# Mutating a minibinder against a Reinekea orphan protein

Let's begin with the surface our binder covers. The target, an orphan protein from Reinekea, offers a patch of helices and loops, with proline, leucine, alanine and tyrosine side chains bordered by acidic and other polar groups. Against it sits a helical minibinder of 89 residues.

Here is the target, possibly one domain of the full protein: MNRIGLGSLIMTSVILCACASDPVMETADNETSTPQVPSVIFLQYLNQQAPILICNQDPQVACLNMPTSLCQASVQASAERCGPELLKAWPASFAENQANATRYAQEYRNCLLQDWVDEYGLQTARLEACGIQLPPSSESTP

And here is the starting binder: DKELEKKKEEALKLSDEVYKLVSKYLKEKGEKEELKLAEKVFKRKKERVKNAKSYSSVKYYSSFFNFIQEELENGGDDEFLKQLKELLQ

In silico complex, binder last:
């Protein structure tokens, strides 16, 4: 129960120093403004980290008592559906700061959990019993 | 597409095998209400496999069936029964 693994390393700030890469440094074009993260890159990062972050390190998901292997398969399957929809809603890039990372990570998580409801039969009452409140789904089931 | 359909067929065969194991297990445990739920859940999941459009969706259903099969082959204890009841909701 206290073996929450290495997830805290994921929130380690990236030292995005304009001078740190090859080539130098100030040849980067838009480095005079707020650093930007392409949404596709952030999504790829989330896809790589989500099995651990969602299935091993999220207490509300642990409350669902889903087997770890099944949870990880569910994350992978839902991420394939969620990715394109999230990219349509997200800007092409966004300022690299903790508020945006938290916001888009939360939107990603909400999409996965909603997909579990829509596609895999998870009951919303079970989510609510574990403290998970999803944004209202406006679309009825197809 | 041909590979997707092959994986669907494999998942459907697995579903039928696992349903037999689950039905037997729930009958031995006297879980009549969960036996009714299992019939509905497996029927619905089989339809979802048939209609799946991605490898990952089929993989999810295969993982669902594989997990149950492995637990039942290991004897299935009371902790698994609780977990199975949650999976059948």
């Amino acid at each position: 129960m206290n073996r929450i693994g290495l997830g805290s390393l994921i929130m380690t700030s990236v030292i995005l120093c304009a001078c740190a890469s090859d080539p130098v440094m100030e040849t980067a074009d838009n480095e005079t403004s707020t650093p930007q993260v392409p949404s596709v890159i952030f999504l790829q990062y989330l896809n790589q980290q989500a099995p651990i972050l969602i299935c091993n390190q999220d207490p509300q998901v642990a409350c669902l008592n889903m087997p770890t292997s099944l949870c990880q398969a569910s994350v992978q399957a839902s991420a394939e559906r969620c990715g394109p929809e999230l990219l349509k809603a997200w800007p092409a890039s966004f300022a690299e700061n903790q508020a945006n990372a938290t916001r888009y990570a939360q939107e990603y998580r909400n999409c996965l959990l909603q997909d579990w409801v829509d596609e895999y039969g998870l009951q919303t009452a079970r989510l609510e019993a574990c403290g998970i409140q999803l944004p209202p789904s406006s679309e009825s089931t197809p | 597409d041909k590979e997707l359909e092959k994986k669907k067929e494999e998942a459907l065969k697995l579903s039928d095998e696992v349903y037999k194991l689950v039905s037997k297990y729930l009958k031995e445990k006297g879980e009549k209400e969960e036996l009714k739920l299992a019939e509905k859940v497996f029927k619905r999941k089989k339809e979802r496999v048939k209609n799946a459009k991605s490898y990952s969706s089929v993989k999810y259903y295969s993982s669902f069936f594989n997990f149950i099969q492995e637990e039942l082959e290991n004897g299935g204890d009371d902790e698994f029964l609780k977990q199975l009841k949650e999976l059948l909701q």

All the structures and binding effects are model predictions, so experiments might tell a different story. Each round mutates the running best, which at first is the starting binder.

## Round 1: S to L at position 57, Y to W at position 61

We start in the binder's third helix. S57 grazes the target's A77 and Y120, while Y61 rests on target Y120 and hydrogen-bonds to the E119 backbone.

From what the model says, the pair likely has little effect on binding, so we keep the starting design. L57 lies against the target's E119 and Y120, and W61 stays on Y120 without the hydrogen bond. Binder Q83 also loses a hydrogen bond. Added packing may offset those losses.

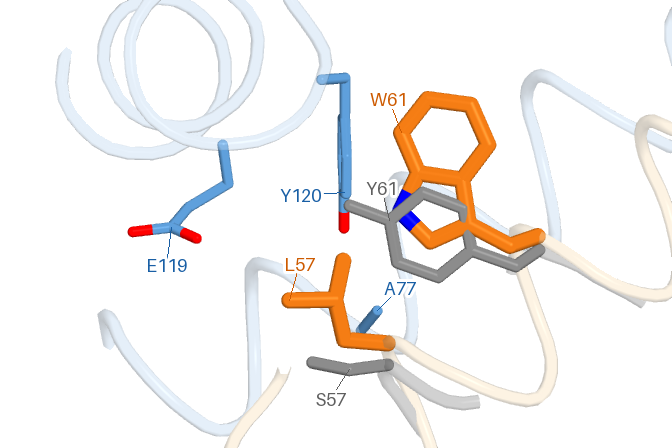
S to L at position 57 and Y to W at position 61, with old side chains gray, new ones orange, and target A77, E119 and Y120 blue. Here and below, any dashes link polar atoms that lie close in one sampled model; some don't hold up in repeat predictions, and the text doesn't count them.

## Round 2: S to A at position 54, E to K at position 86

Binder S54, in a loop, brushes target E80. E86, in the fourth helix, lies against target N65 and hydrogen-bonds to it.

As far as binding the target goes, these mutations are predicted to be detrimental. A54 changes little, while K86 keeps a backbone hydrogen bond to target R126 but lets go of N65, a plausible source of the decline.

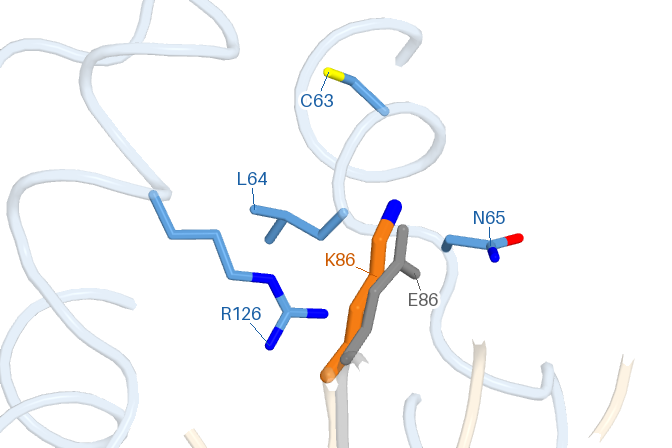
E to K at position 86, with target L64, N65 and R126.

## Round 3: S to F at position 56, S to Q at position 63, Q to Y at position 83

In the third helix, S56 touches target A77 and hydrogen-bonds to E80, and S63 skims target L70 and A73. In the fourth, Q83 meets target P67 and bonds to the N65 backbone.

Next to the running best, this variant is predicted to bind far worse. The model cannot place it reliably, so we have no contacts to read. Three larger side chains might crowd the interface.

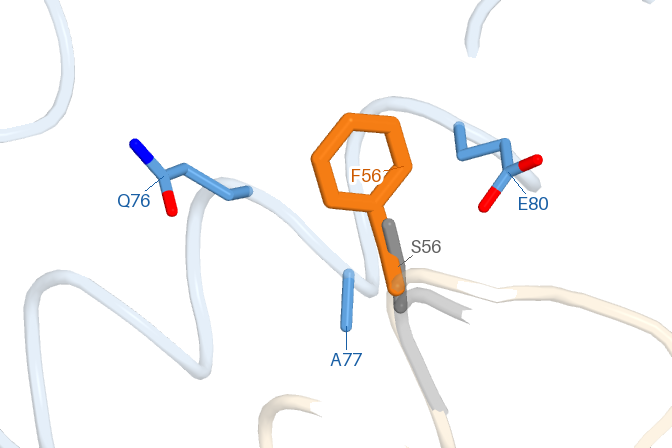
S to F at position 56, with target Q76, A77 and E80.

## Round 4: S to R at position 56, S to T at position 57, E to N at position 86

Recall that binder S56 engages target A77 and E80, S57 makes only glancing contact, and E86 holds target N65 and R126.

From what the model says, this trio likely enhances binding, and it becomes the running best. The binder shifts. R56 forms salt bridges with target D115 and E119, despite lying against the positive R81. T57 hydrogen-bonds to target E119, and N86 to R126 and the L64 and N65 backbones. Binder K59, Y61 and L87 gain contacts too, while Q83 loses its hydrogen bond. Matching the acidic patch probably helps, though we can't separate the three mutations.

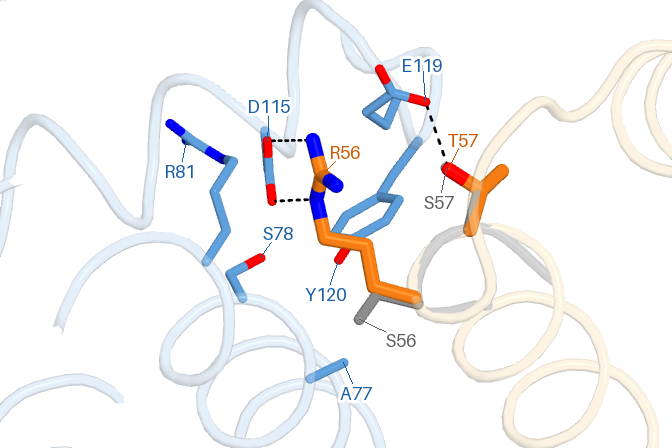
S to R at position 56 and S to T at position 57, with target R81, D115 and E119, the old binder overlaid on the new pose.

## Round 5: R to L at position 48, Y to E at position 60, N to T at position 86

R48, in the second helix, now just skirts target D118 through G121. Y60, in the third, nestles against target L70, S74 and Y120, and N86 makes the bonds we just met.

For binding, this set is predicted to be severely detrimental, and no trustworthy pose emerges. One suspect is the charged glutamate replacing a ring in largely nonpolar surroundings.

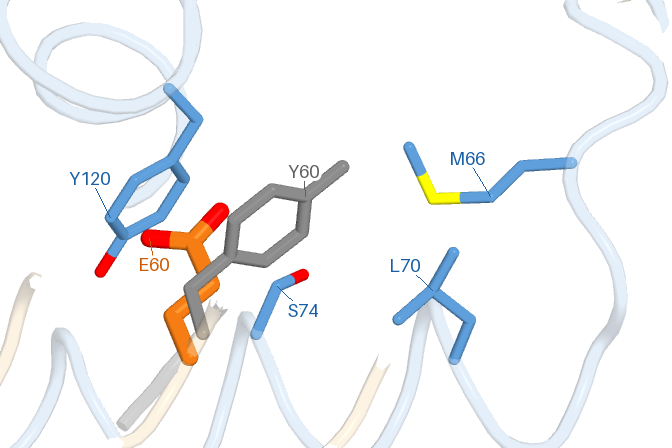
Y to E at position 60, overlaid on the earlier pose, with target L70, S74 and Y120.

## Round 6: S to N at position 54, K to Y at position 59

Binder S54 now grazes target E119, and K59, in the third helix, has a salt bridge with target E80.

Next to the running best, this variant is predicted to bind better, and we carry both mutations forward. N54 remains peripheral, R56 loses some packing against target E119, and Y59 settles onto target A73 and A77. Covering those small alanines with a ring may be worth more than the salt bridge.

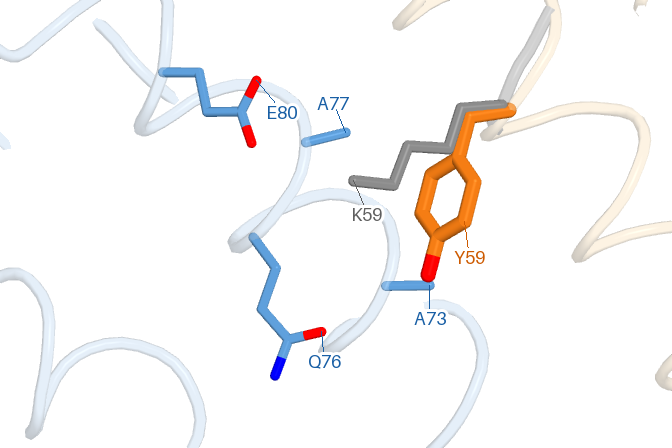
K to Y at position 59, with target A73, A77 and E80.

## Round 7: E to K at position 9, Q to M at position 89

Neither E9, in the binder's first helix, nor Q89, at its tail, has a lasting contact with the target.

The model suggests these mutations likely leave binding about the same, and we keep neither. K9 still has no partner and M89 only brushes target R126, so both seem too peripheral to matter.

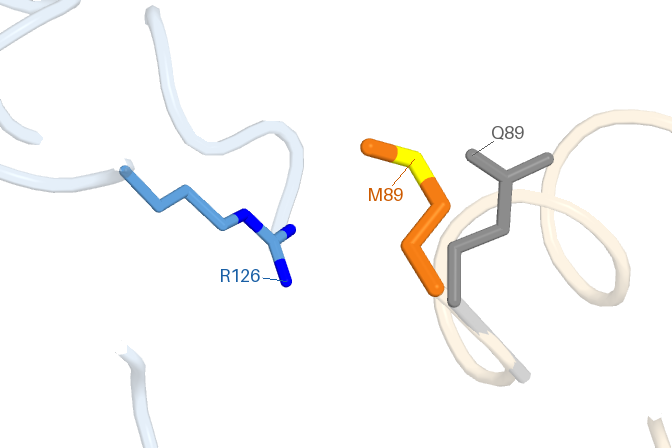
Q to M at position 89, with target R126.

## Round 8: R to H at position 56, F to V at position 67, L to M at position 87

Binder R56 pairs with target D115 and E119. F67, in the third helix, and L87, in the fourth, both lean on target P67.

As far as predicted binding goes, the combination is strongly detrimental. H56 touches target A77, E80 and R81 but makes neither salt bridge. V67 and M87 still reach target P67, while binder Y61 and N86 each lose a hydrogen bond. Histidine, shorter and mostly uncharged, probably suits the acidic patch poorly.

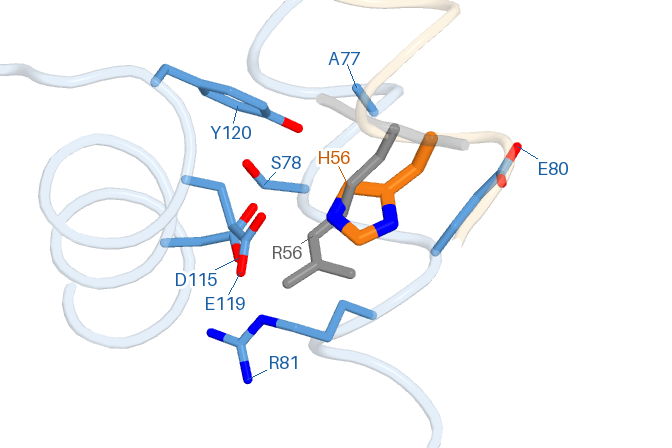
R to H at position 56, with target E80, R81, D115 and E119.

## Round 9: Y to W at position 61, F to I at position 64

Binder Y61 rests on target Y120 and now bonds to its backbone. F64, a helical turn along, covers target L70.

Compared with the running best, this variant is expected to bind far worse, and its placement is uncertain. Tryptophan was tolerated in round 1, which casts suspicion on I64, although that was with different companions and before the binder shifted.

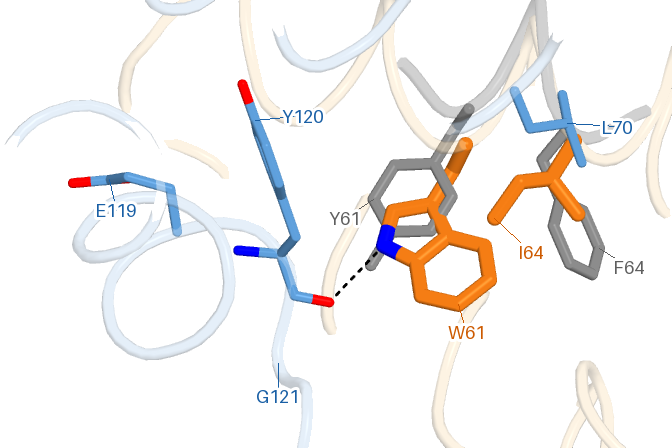
Y to W at position 61 and F to I at position 64, with target L70 and Y120.

## Round 10: Y to A at position 59, S to F at position 63, F to M at position 67

Binder Y59 covers target A73 and A77, S63 hardly reaches target L70 and A73, and F67 sits on target P67.

From what the model says, these mutations likely diminish binding sharply. F63 presses against target S69, L70 and A73, and M67 against P67 and L70. But A59 loses touch, and binder R56 gives up target A77 and its E119 salt bridge. Apparently the new packing cannot repay those losses.

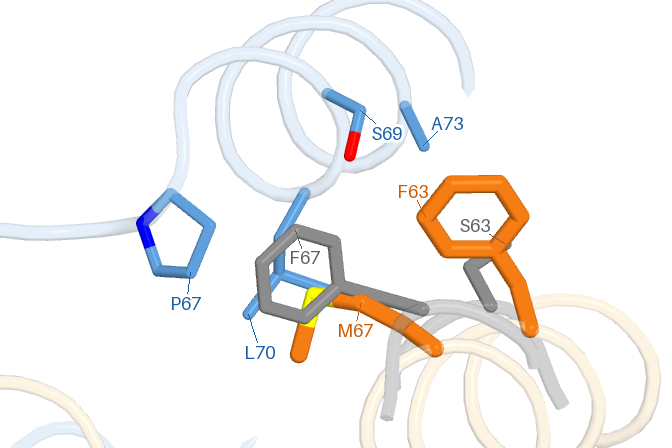
S to F at position 63 and F to M at position 67, with target P67, S69, L70 and A73.

## Round 11: Y to S at position 61, S to Q at position 63

Binder Y61 holds target Y120 by both packing and a hydrogen bond, while S63 sits at the edge of target L70 and A73.

In terms of binding, the pair is computed to be highly detrimental. Q63 makes the same faint contacts as serine, and S61 makes no stable ones. Losing the ring against target Y120 is the likelier explanation.

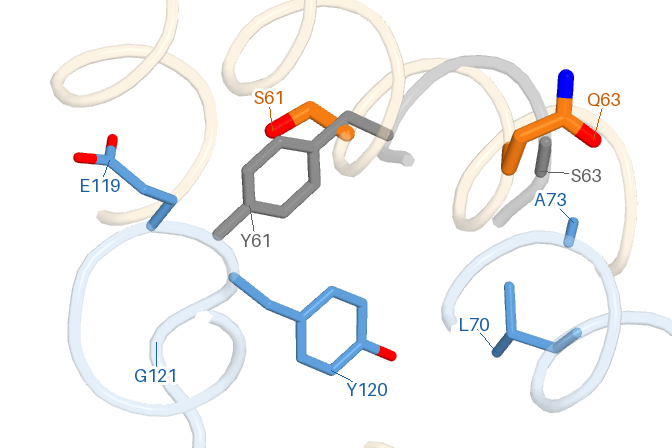
Y to S at position 61 and S to Q at position 63, with target L70, A73 and Y120.

## Round 12: N to Y at position 54, N to L at position 86

Binder N54 skims target E119, and N86 hydrogen-bonds to target L64, N65 and R126.

Next to the running best, this variant is predicted to bind about equally well, so we don't adopt it. Y54 lies against target E119, L86 against N65, and binder Q83 against P67. This packing may balance the loss of the N86 hydrogen bonds and one R56 salt bridge.

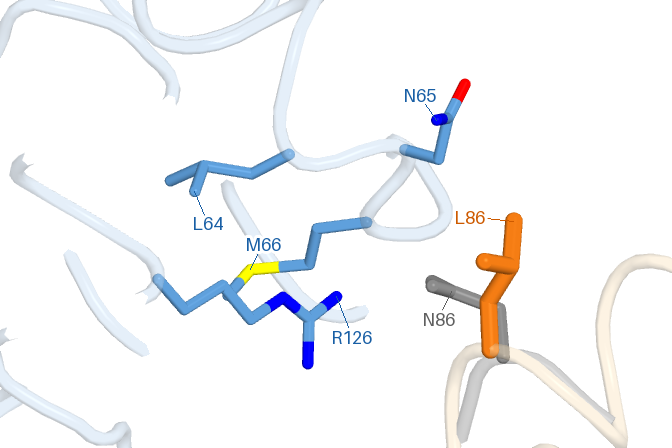
N to L at position 86, with target L64, N65 and R126.

## Round 13: Q to V at position 83, L to M at position 87

Both binder residues face target P67, Q83 touching it lightly and L87 resting on it.

According to the model, this pair likely enhances binding, and it becomes the running best. V83 and M87 make much the same contacts as their predecessors, so the contacts don't explain the gain. Notice that M87 also appeared in round 8: a losing set need not condemn every member.

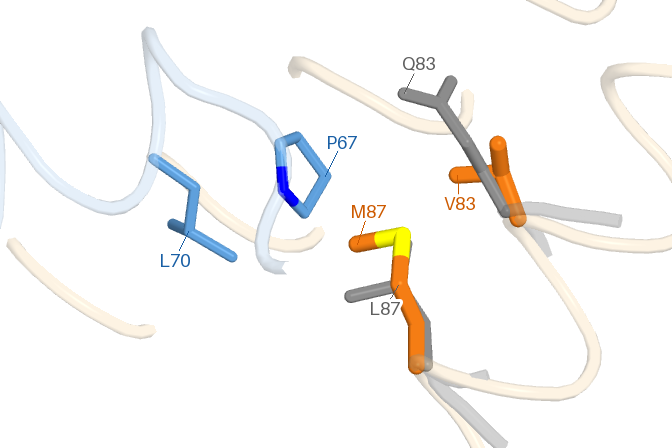
Q to V at position 83 and L to M at position 87, with target P67 and L70.

## Round 14: R to H at position 48, T to M at position 57, Y to K at position 61

All three binder residues hydrogen-bond to the target at this point: R48 to the E119 backbone, T57 to E119, and Y61 to the backbone of Y120, which it also lies against.

As far as binding goes, this trio is predicted to be very detrimental, with no dependable pose. Disturbing three neighboring bonds and a ring together may unseat this side of the interface.

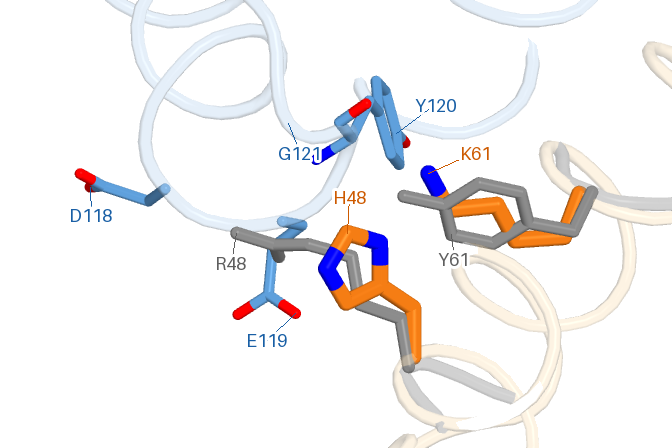
R to H at position 48 and Y to K at position 61, overlaid on the earlier pose, with target D118 through G121.

## Round 15: N to I at position 54, Y to W at position 59

Binder N54 only grazes target E119, while Y59 lies across target A73 and A77.

Beside the running best, this variant is expected to bind far worse, and the model cannot settle on its position. Tryptophan may be too bulky here, or isoleucine may strain the binder's loop; we can't tell which.

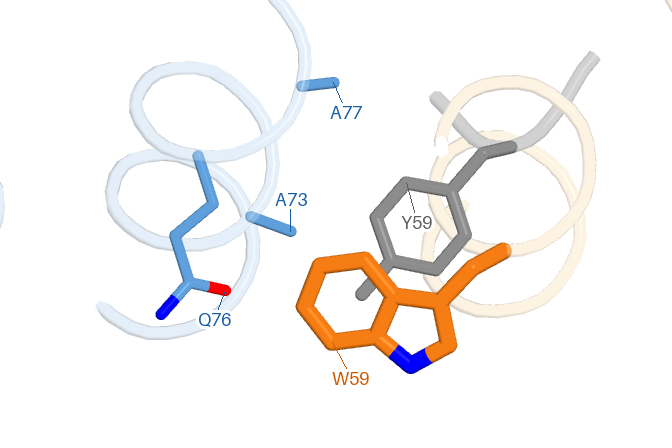
Y to W at position 59, with target A73, Q76 and A77.

## Round 16: Y to A at position 60, F to M at position 67

Binder Y60 spans target L70, S74 and Y120, and F67 covers target P67.

From what the model says, this pair likely diminishes binding greatly, leaving no reliable pose. The M67 variant in round 10 still docked, whereas neither variant lacking Y60 does so convincingly, which suggests that this tyrosine is an anchor.

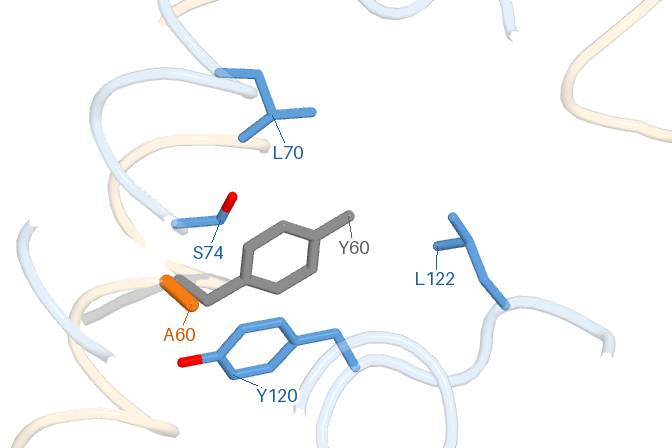
Y to A at position 60, overlaid on the earlier pose, with target L70, S74 and Y120.

## What this target wants from a binder

Our overall best comes from round 13 and carries the mutations of rounds 4, 6 and 13. It is predicted to bind far better than the start, with a confidently modelled interface.

Here is its sequence: DKELEKKKEEALKLSDEVYKLVSKYLKEKGEKEELKLAEKVFKRKKERVKNAKNYRTVYYYSSFFNFIQEELENGGDDEFLKVLKNMLQ

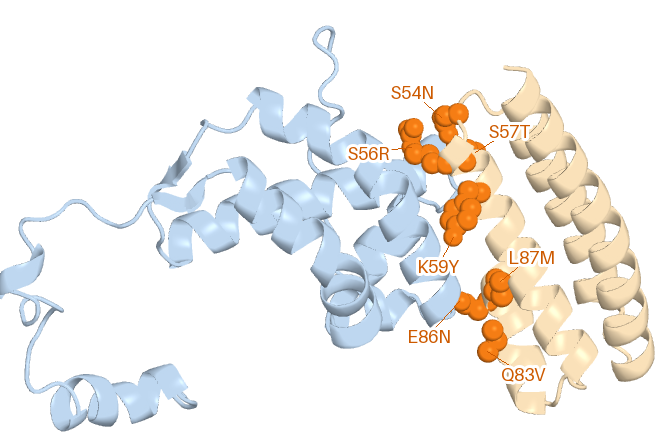
The final complex, with the target pale blue, the binder pale orange, and side chains that differ from the start as orange spheres.

So what do the predictions favor? First, an aromatic face on the binder's third helix: Y59 over target A73 and A77, Y60 across target L70, S74 and Y120, Y61 on target Y120, F64 on target L70, and F67 on target P67.

Second, they favor polar partners for the target's acidic patch: a long, positive R56 reaching D115 and E119, supported by hydrogen bonds from binder T57 and R48. On the fourth helix, they favor nonpolar V83 and M87 together near target P67, and a residue at position 86 that keeps hold of target N65. Asparagine does so with hydrogen bonds, and the leucine variant with packing.

Finally, they argue against lysine at binder position 86, giving up R56, and trading the interface rings for smaller or charged side chains. Extra bulk is no sure gain either. Since every round changes several residues, what we conclude about any single position remains an inference.